Side-chain requirements of a nanobody designed against a TNase-like protein

The target is a bacterial TNase-like domain-containing protein, represented by a sequence that may cover only one domain: MMLRKRVISIVFILGWAAQVSAGDVFSATVKKVIDGDSLLVSTDRGDIEVRLYGVDSPEYDQPFSRQAKIFTQKAVLGKKVMIEPVAEDAYGRTVAVVAKGADTINRELVQAGLAWVYPRYCKKAVCTSWKKDERTARDEKMGLWQETQPNPPWQWKKSKRNR

Its site consists of helices and loops, where a hydrophobic patch lies beside several acidic residues. The binder is a nanobody with this starting sequence: EVQLVESGGGVVQPGRSLRLSCAASGFTIGSYGVHWVRQAPGKGLEWIGWIYKYGYTGYNPSLKSLVTISRDDSTNTLYLQMNSLRAEDTAIYYCARRGDDDDPNRRWYWGKGTLVTVSS

Backbone model:
Amino acid sequence: MMLRKRVISIVFILGWAAQVSAGDVFSATVKKVIDGDSLLVSTDRGDIEVRLYGVDSPEYDQPFSRQAKIFTQKAVLGKKVMIEPVAEDAYGRTVAVVAKGADTINRELVQAGLAWVYPRYCKKAVCTSWKKDERTARDEKMGLWQETQPNPPWQWKKSKRNR
Amino acid sequence: EVQLVESGGGVVQPGRSLRLSCAASGFTIGSYGVHWVRQAPGKGLEWIGWIYKYGYTGYNPSLKSLVTISRDDSTNTLYLQMNSLRAEDTAIYYCARRGDDDDPNRRWYWGKGTLVTVSS
Repeated sequence: MMLRKRVISIVFILGWAAQVSAGDVFSATVKKVIDGDSLLVSTDRGDIEVRLYGVDSPEYDQPFSRQAKIFTQKAVLGKKVMIEPVAEDAYGRTVAVVAKGADTINRELVQAGLAWVYPRYCKKAVCTSWKKDERTARDEKMGLWQETQPNPPWQWKKSKRNR
Repeated sequence: EVQLVESGGGVVQPGRSLRLSCAASGFTIGSYGVHWVRQAPGKGLEWIGWIYKYGYTGYNPSLKSLVTISRDDSTNTLYLQMNSLRAEDTAIYYCARRGDDDDPNRRWYWGKGTLVTVSS
């Protein structure tokens, strides 16, 4: 039973621990890439689920989902990364910028055309740069931008719900 | 300075294969999307494909079965493998990289090209 992974969520239910804001950057090892924008990482306090801040990769049933997952796996799987927490979401995931060296996987996915910048949630200063990267990926026909009218994940979920 | 130098062009017979090279200097080739583009005589530019970090590639769908893009990070060199060449593949072949964000015009870096002539 993985009570320790849900202890992060349980501690967050206790109120003051549920407010993970702009906290200190910490090191973790990536144990699993769940999808293009979601990771399971090992920390000195146990395993936590990380959701990439400010970007959305394709859902697993959407075009380019496999390519986004493979890209993230090749970038970070089994490697030590730096986690910059921004928030905790309703599912108990740490929403974070994830860095490997001078680059962040958040940005690299956008540059590759394998994620959108999600404007509702991407409010940090770096998001201006990532919006430029998104336009560049679109102009270069990278990944998602090879399609005529790619459906971003928040709209893809909506169209599935309205079936 | 950023430079791209294509090589490996020449005259080839139809049905043969050819590998083109693009030597990059002034940047790490694995850190950018780098493209292959061709221009047939009297025609516009035709995008072939690109390669990016972690070996991630994208191709023009009409050429995907005929070409392979690869990279050797140790020599900072990009390759284009072309198979089953036909006369319509006669073109100048360029490698290209998008300009830096701090360049006010963001002009692309282009090589001089290498000519491939497919002739019987």

All structures and effects on binding described here are computational predictions, not laboratory measurements. Numbering is sequential along each chain and follows no antibody scheme. Each step mutates the baseline, meaning the best binder so far.

The first step, K53Y, replaces a CDR2 lysine that forms salt bridges with target D103 and E108. With this mutation in place, the baseline remains by far the better predicted binder. The variant cannot be placed reliably on the target, probably because tyrosine offers these acids no positive charge.

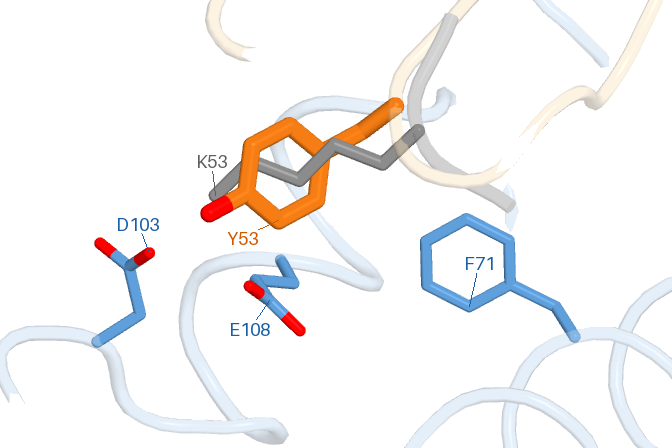
K53Y overlaid on the baseline pose, with the old side chain gray, the new one orange, and target F71, D103 and E108 blue. These views use one predicted model apiece and draw its polar contacts as dashes; the text follows the consensus of the predictions, so the two can differ.

G58L+R98N changes a glycine that grazes target Q146 and a CDR3 arginine that rests on target T136 and pairs with E140. Introducing both brings a decline in predicted binding. No dependable pose emerges, and either the lost salt bridge or the added bulk could be responsible.

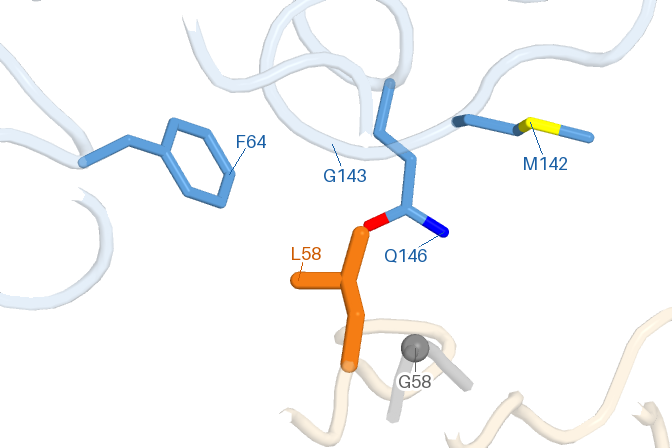
G58L beside target F64, M142, G143 and Q146.

In W50E+Y54H, the original tryptophan lies against target M142, while the tyrosine contacts target F71, K74 and A75 and hydrogen-bonds to E108. Were the binder to adopt both, the expected result would be a large loss of binding. Its placement becomes uncertain, plausibly because smaller, more polar side chains cover the hydrophobic patch poorly.

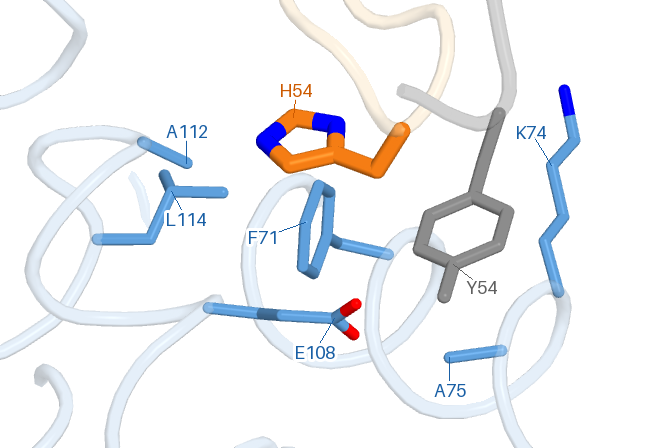
Y54H overlaid on the baseline pose, with target F71, K74, A75 and E108.

Y56K modifies the binder at a tyrosine lying against target F71, A112 and L114, and predicted affinity falls sharply. The model finds no reliable arrangement. A flexible, charged lysine is probably a poor substitute for a ring among these nonpolar groups.

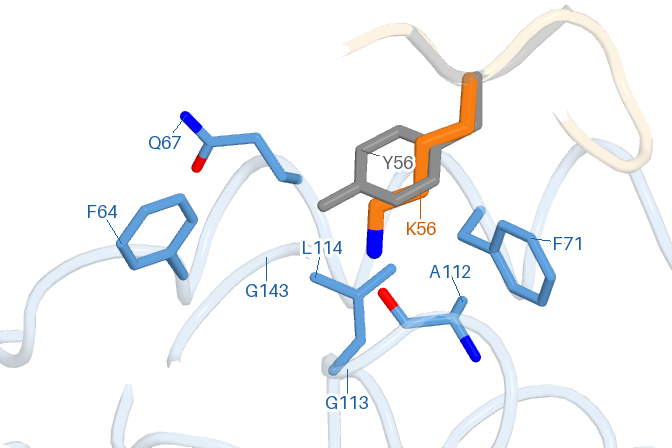
Y56K overlaid on the baseline pose, with target F71, A112 and L114.

Y52F+G58K+Y59N alters a tyrosine that contacts target F71, Q111, A112 and M142 and hydrogen-bonds to Q111, together with two residues that brush target Q146. The finding is that modelled binding deteriorates. Without a trustworthy pose, the contacts cannot show which mutation is responsible.

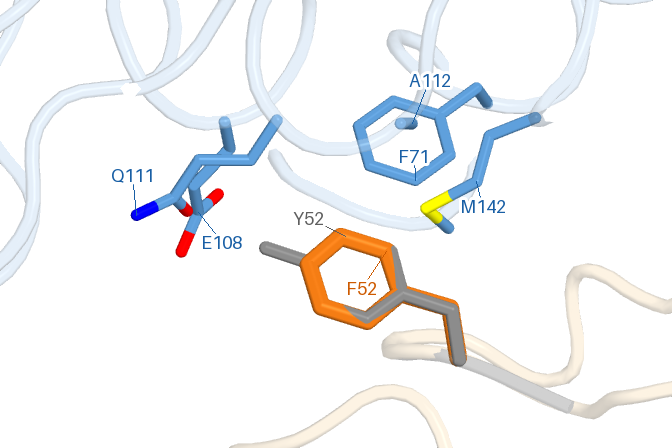
Y52F among target F71, Q111, A112 and M142.

The next step is H35Y+Y54L+Y59Q. Binder H35 hydrogen-bonds to target E140, Y54 spans target F71, K74, A75 and E108, and Y59 just reaches target Q146. Computed affinity is much worse, and the pose is unresolved. Leucine lacks the ring and hydroxyl of Y54, and tyrosine may crowd position 35, but these effects are not separated.

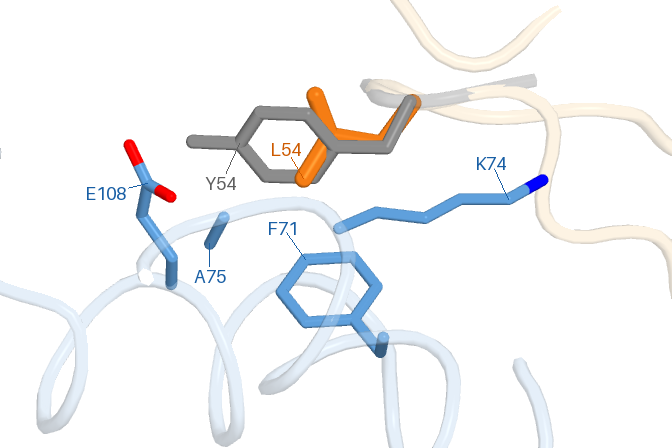
Y54L beside target F71, K74, A75 and E108.

W50K+K53D replaces the tryptophan on target M142 and the lysine paired with target D103 and E108. If both mutations are made, the baseline is predicted to bind far better than the variant. No convincing complex is modelled. Aspartate would probably repel the target's acids, while the lost tryptophan may add a packing penalty.

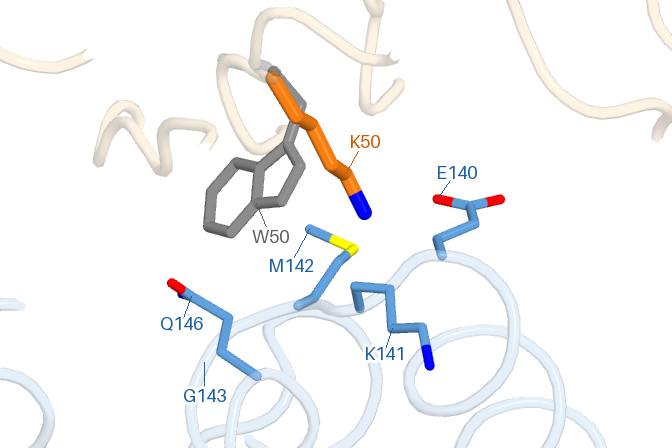
W50K overlaid on the baseline pose, with target E140, K141 and M142.

Y56G exchanges the tyrosine contacting target F71, A112 and L114 for glycine. Introducing it produces a steep decline in predicted binding, with no settled pose. Since glycine and lysine both fare badly here, the missing tyrosine is a likelier common cause than charge.

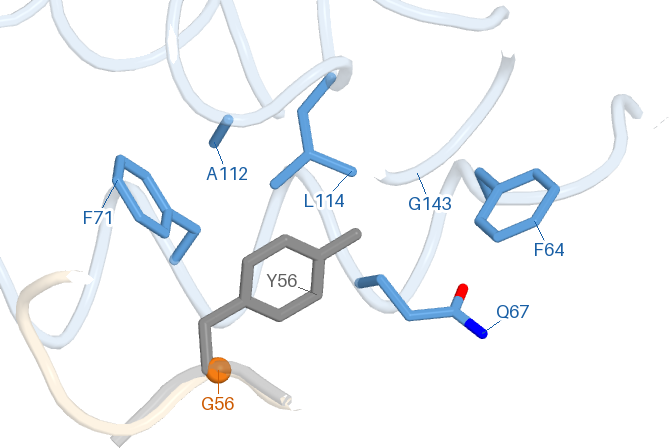
Y56G overlaid on the baseline pose, with target F71, A112 and L114.

Y52F+D101E changes the tyrosine hydrogen-bonded to target Q111 and a CDR3 aspartate near the like-charged target D133. When the binder takes on this pair, the result is an improvement in predicted binding, and the variant becomes the baseline. The pose shifts. F52 loses the hydrogen bond but still contacts target F71, Q111, A112 and M142, while E101 forms a salt bridge with target R107 and stays near D133. The hydroxyl thus appears dispensable, and the longer acid may reach a partner more easily, although neither mutation is tested alone. The earlier decline involving Y52F may therefore reflect its companions, G58K and Y59N.

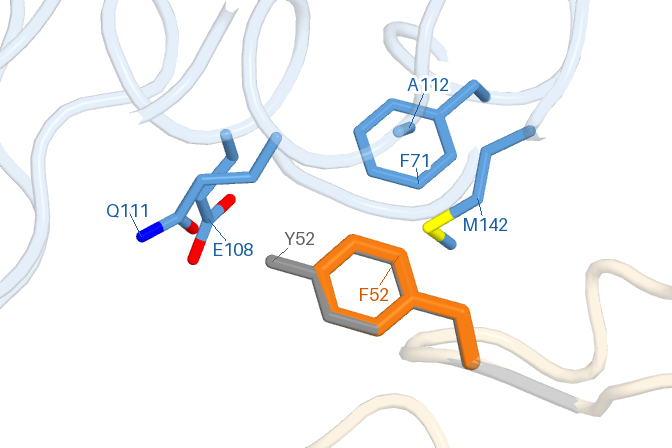
Y52F with target F71, E108, Q111, A112 and M142.

Through S31D+D103E+N105G the binder is modified at three loop positions with no persistent target contact, and its computed affinity rises. All three mutations are carried forward. The new residues make no persistent contact either, and binder R98 ceases to rest on target T136, so the contacts do not explain the gain.

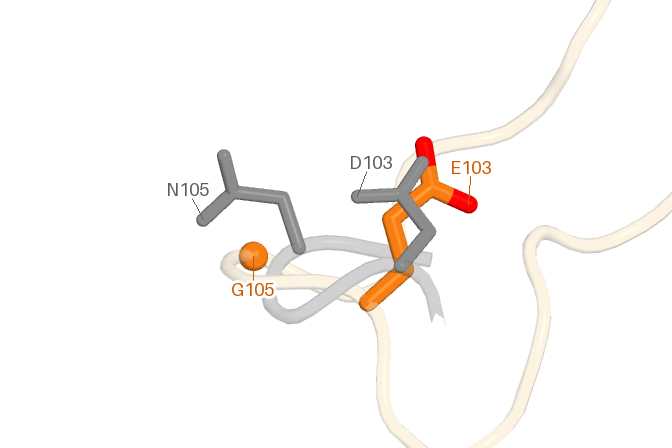
Binder mutations N105G and D103E, with no target residue near enough to be drawn.

G33R+H35G+R98Y involves a glycine that skims target E140 and M142, the histidine hydrogen-bonded to E140, and an arginine that now pairs with target D139 and leans on E140. The upshot is weaker predicted binding. In a shifted pose, R33 forms a salt bridge with target E140 and touches M142, Y98 hydrogen-bonds to target T136 and touches E140, and G35 has no lasting contact. Binder Y56 gains a hydrogen bond to the target backbone at A112, but W50 loses one at target K141, and F52 leaves target M142. The new interactions apparently fail to repay those surrendered.

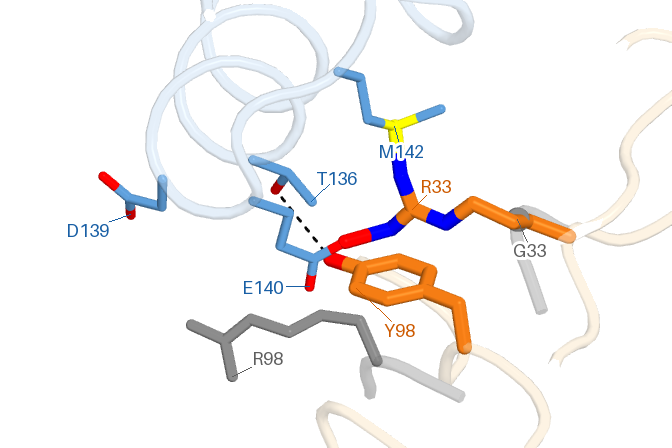
R98Y and G33R with target T136, D139, E140 and M142.

Next comes W50N+W108Q. Binder W50 covers target M142 and hydrogen-bonds to the K141 backbone, while binder W108 lies against target E140. Predicted affinity is greatly reduced, and no reliable pose is found. Small amides presumably cannot supply the broad packing surface of tryptophan, though the share of each position is unknown.

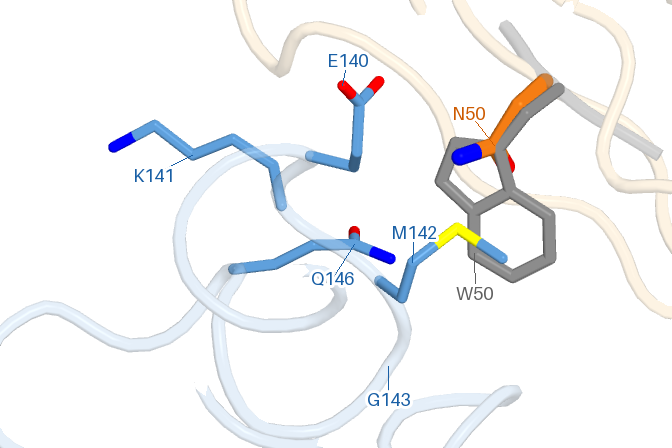
W50N beside target E140, K141, M142, G143 and Q146.

Y54V changes only the tyrosine that lies across target F71, K74, A75 and E108 and hydrogen-bonds to the last. If valine takes its place, the baseline is expected to be much the stronger binder. The variant has no well-defined placement, suggesting that a short, branched side chain cannot replace the ring's reach and hydroxyl.

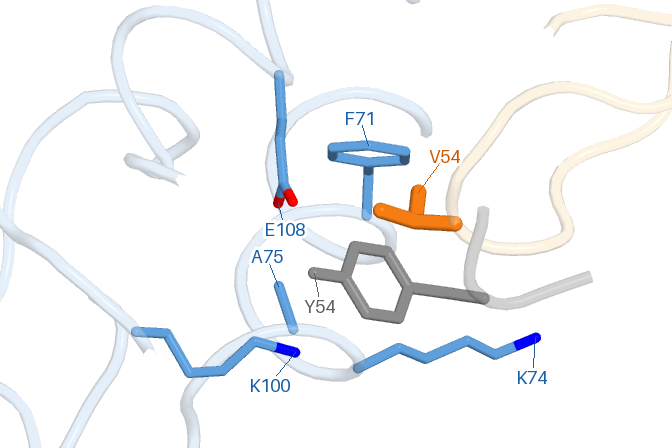
Y54V overlaid on the baseline pose, with target F71, K74, A75 and E108.

Y54V+R98D+E101S combines that mutation with changes to the arginine paired with target D139 and the glutamate now resting on target K132. Introducing the three gives a large decline in modelled binding and an uncertain pose. An aspartate near target D139 and E140 may be repelled, but Y54V alone could account for the result.

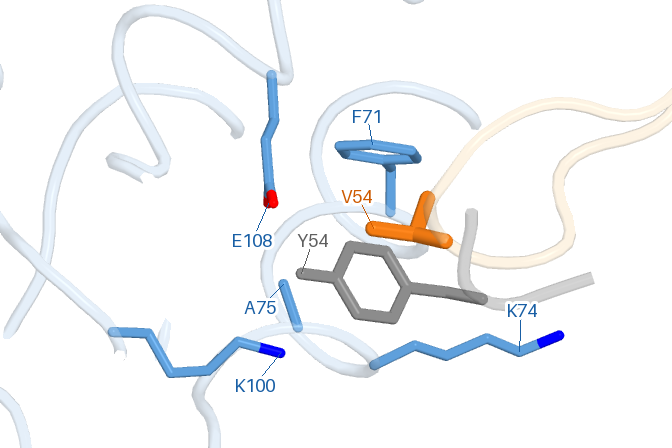
Y54V from the triple variant overlaid on the baseline pose, with target F71, K74, A75 and E108.

F52E+R98Q+E101D alters the ring contacting target F71, Q111, A112 and M142, along with the partners of target D139 and K132. Were the binder to carry these mutations, a severe loss of binding would be expected. No credible pose results. Burying a carboxylate in the hydrophobic patch is probably costly, and glutamine cannot preserve the arginine's salt bridge.

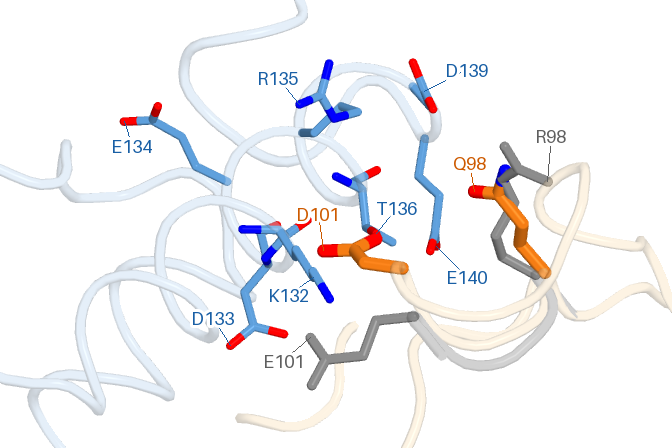
E101D and R98Q overlaid on the baseline pose, with target K132, D133, D139 and E140.

Through F52T+K53H+Y54E the binder changes at two rings that contact target F71 and at the intervening lysine, which pairs with target D103 and E108. Its predicted affinity falls steeply, and its position becomes indeterminate. Reduced aromatic packing and a more negative loop facing the target's acids are both plausible causes.

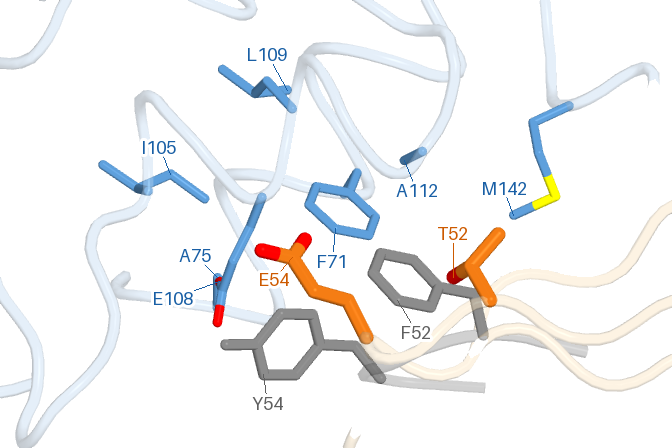
F52T and Y54E overlaid on the baseline pose, with target F71, A75, E108, A112 and M142.

G33V replaces the CDR1 glycine that only skims target E140 and M142. The finding is that predicted binding improves, and the variant becomes the baseline. V33 settles against target M142, binder Y56 gains a hydrogen bond to the backbone of target A112, and binder R98 no longer leans on target E140. Valine probably fills spare room beside the methionine. Arginine also reached that residue earlier, but was accompanied by the loss of binder H35 and R98.

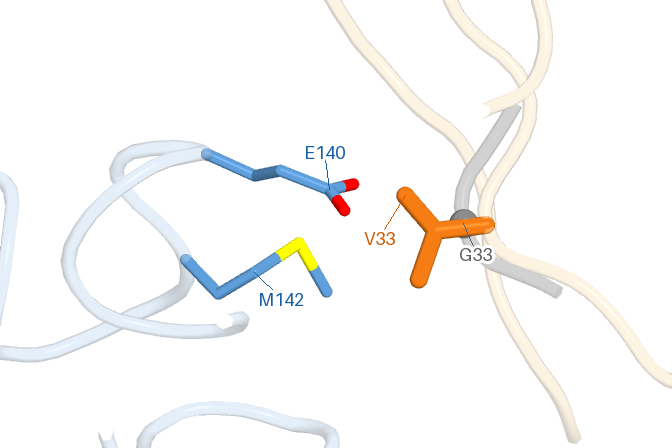
G33V beside target E140 and M142.

The best design overall carries S31D+G33V+Y52F+D101E+D103E+N105G. It is predicted to bind far better than the starting nanobody, through a confidently modelled interface, and has this sequence: EVQLVESGGGVVQPGRSLRLSCAASGFTIGDYVVHWVRQAPGKGLEWIGWIFKYGYTGYNPSLKSLVTISRDDSTNTLYLQMNSLRAEDTAIYYCARRGDEDEPGRRWYWGKGTLVTVSS

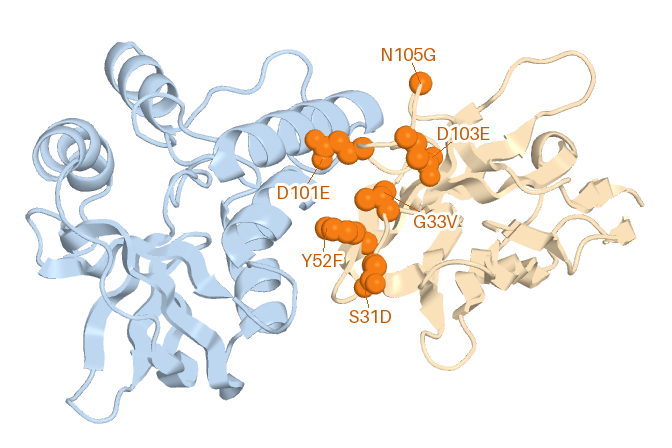
The final complex, with the target pale blue, the binder pale orange, and side chains that differ from the start as orange spheres.

Against this target, the predictions favor an aromatic CDR2, with W50, F52, Y54 and Y56 covering the patch formed by target F71, A75, A112, L114 and M142. They also favor a positive side chain at binder position 53, facing target D103 and E108, and a small hydrophobic one at position 33, against target M142. Single mutations support V33, K53, Y54 and Y56 directly, whereas the case for W50 and a ring at position 52 rests on combined changes.

Around this core, and with less certainty, the predictions favor keeping binder H35 and W108 against target E140 and binder R98 paired with target D139. Binder D31, E101, E103 and G105 belong to favorable combinations, without individual credit. The changes to avoid are shrinking or charging the CDR2 aromatics, removing positive charges opposite the target's acids, and trading established contacts for new ones on the assumption that an added salt bridge or hydrogen bond must help.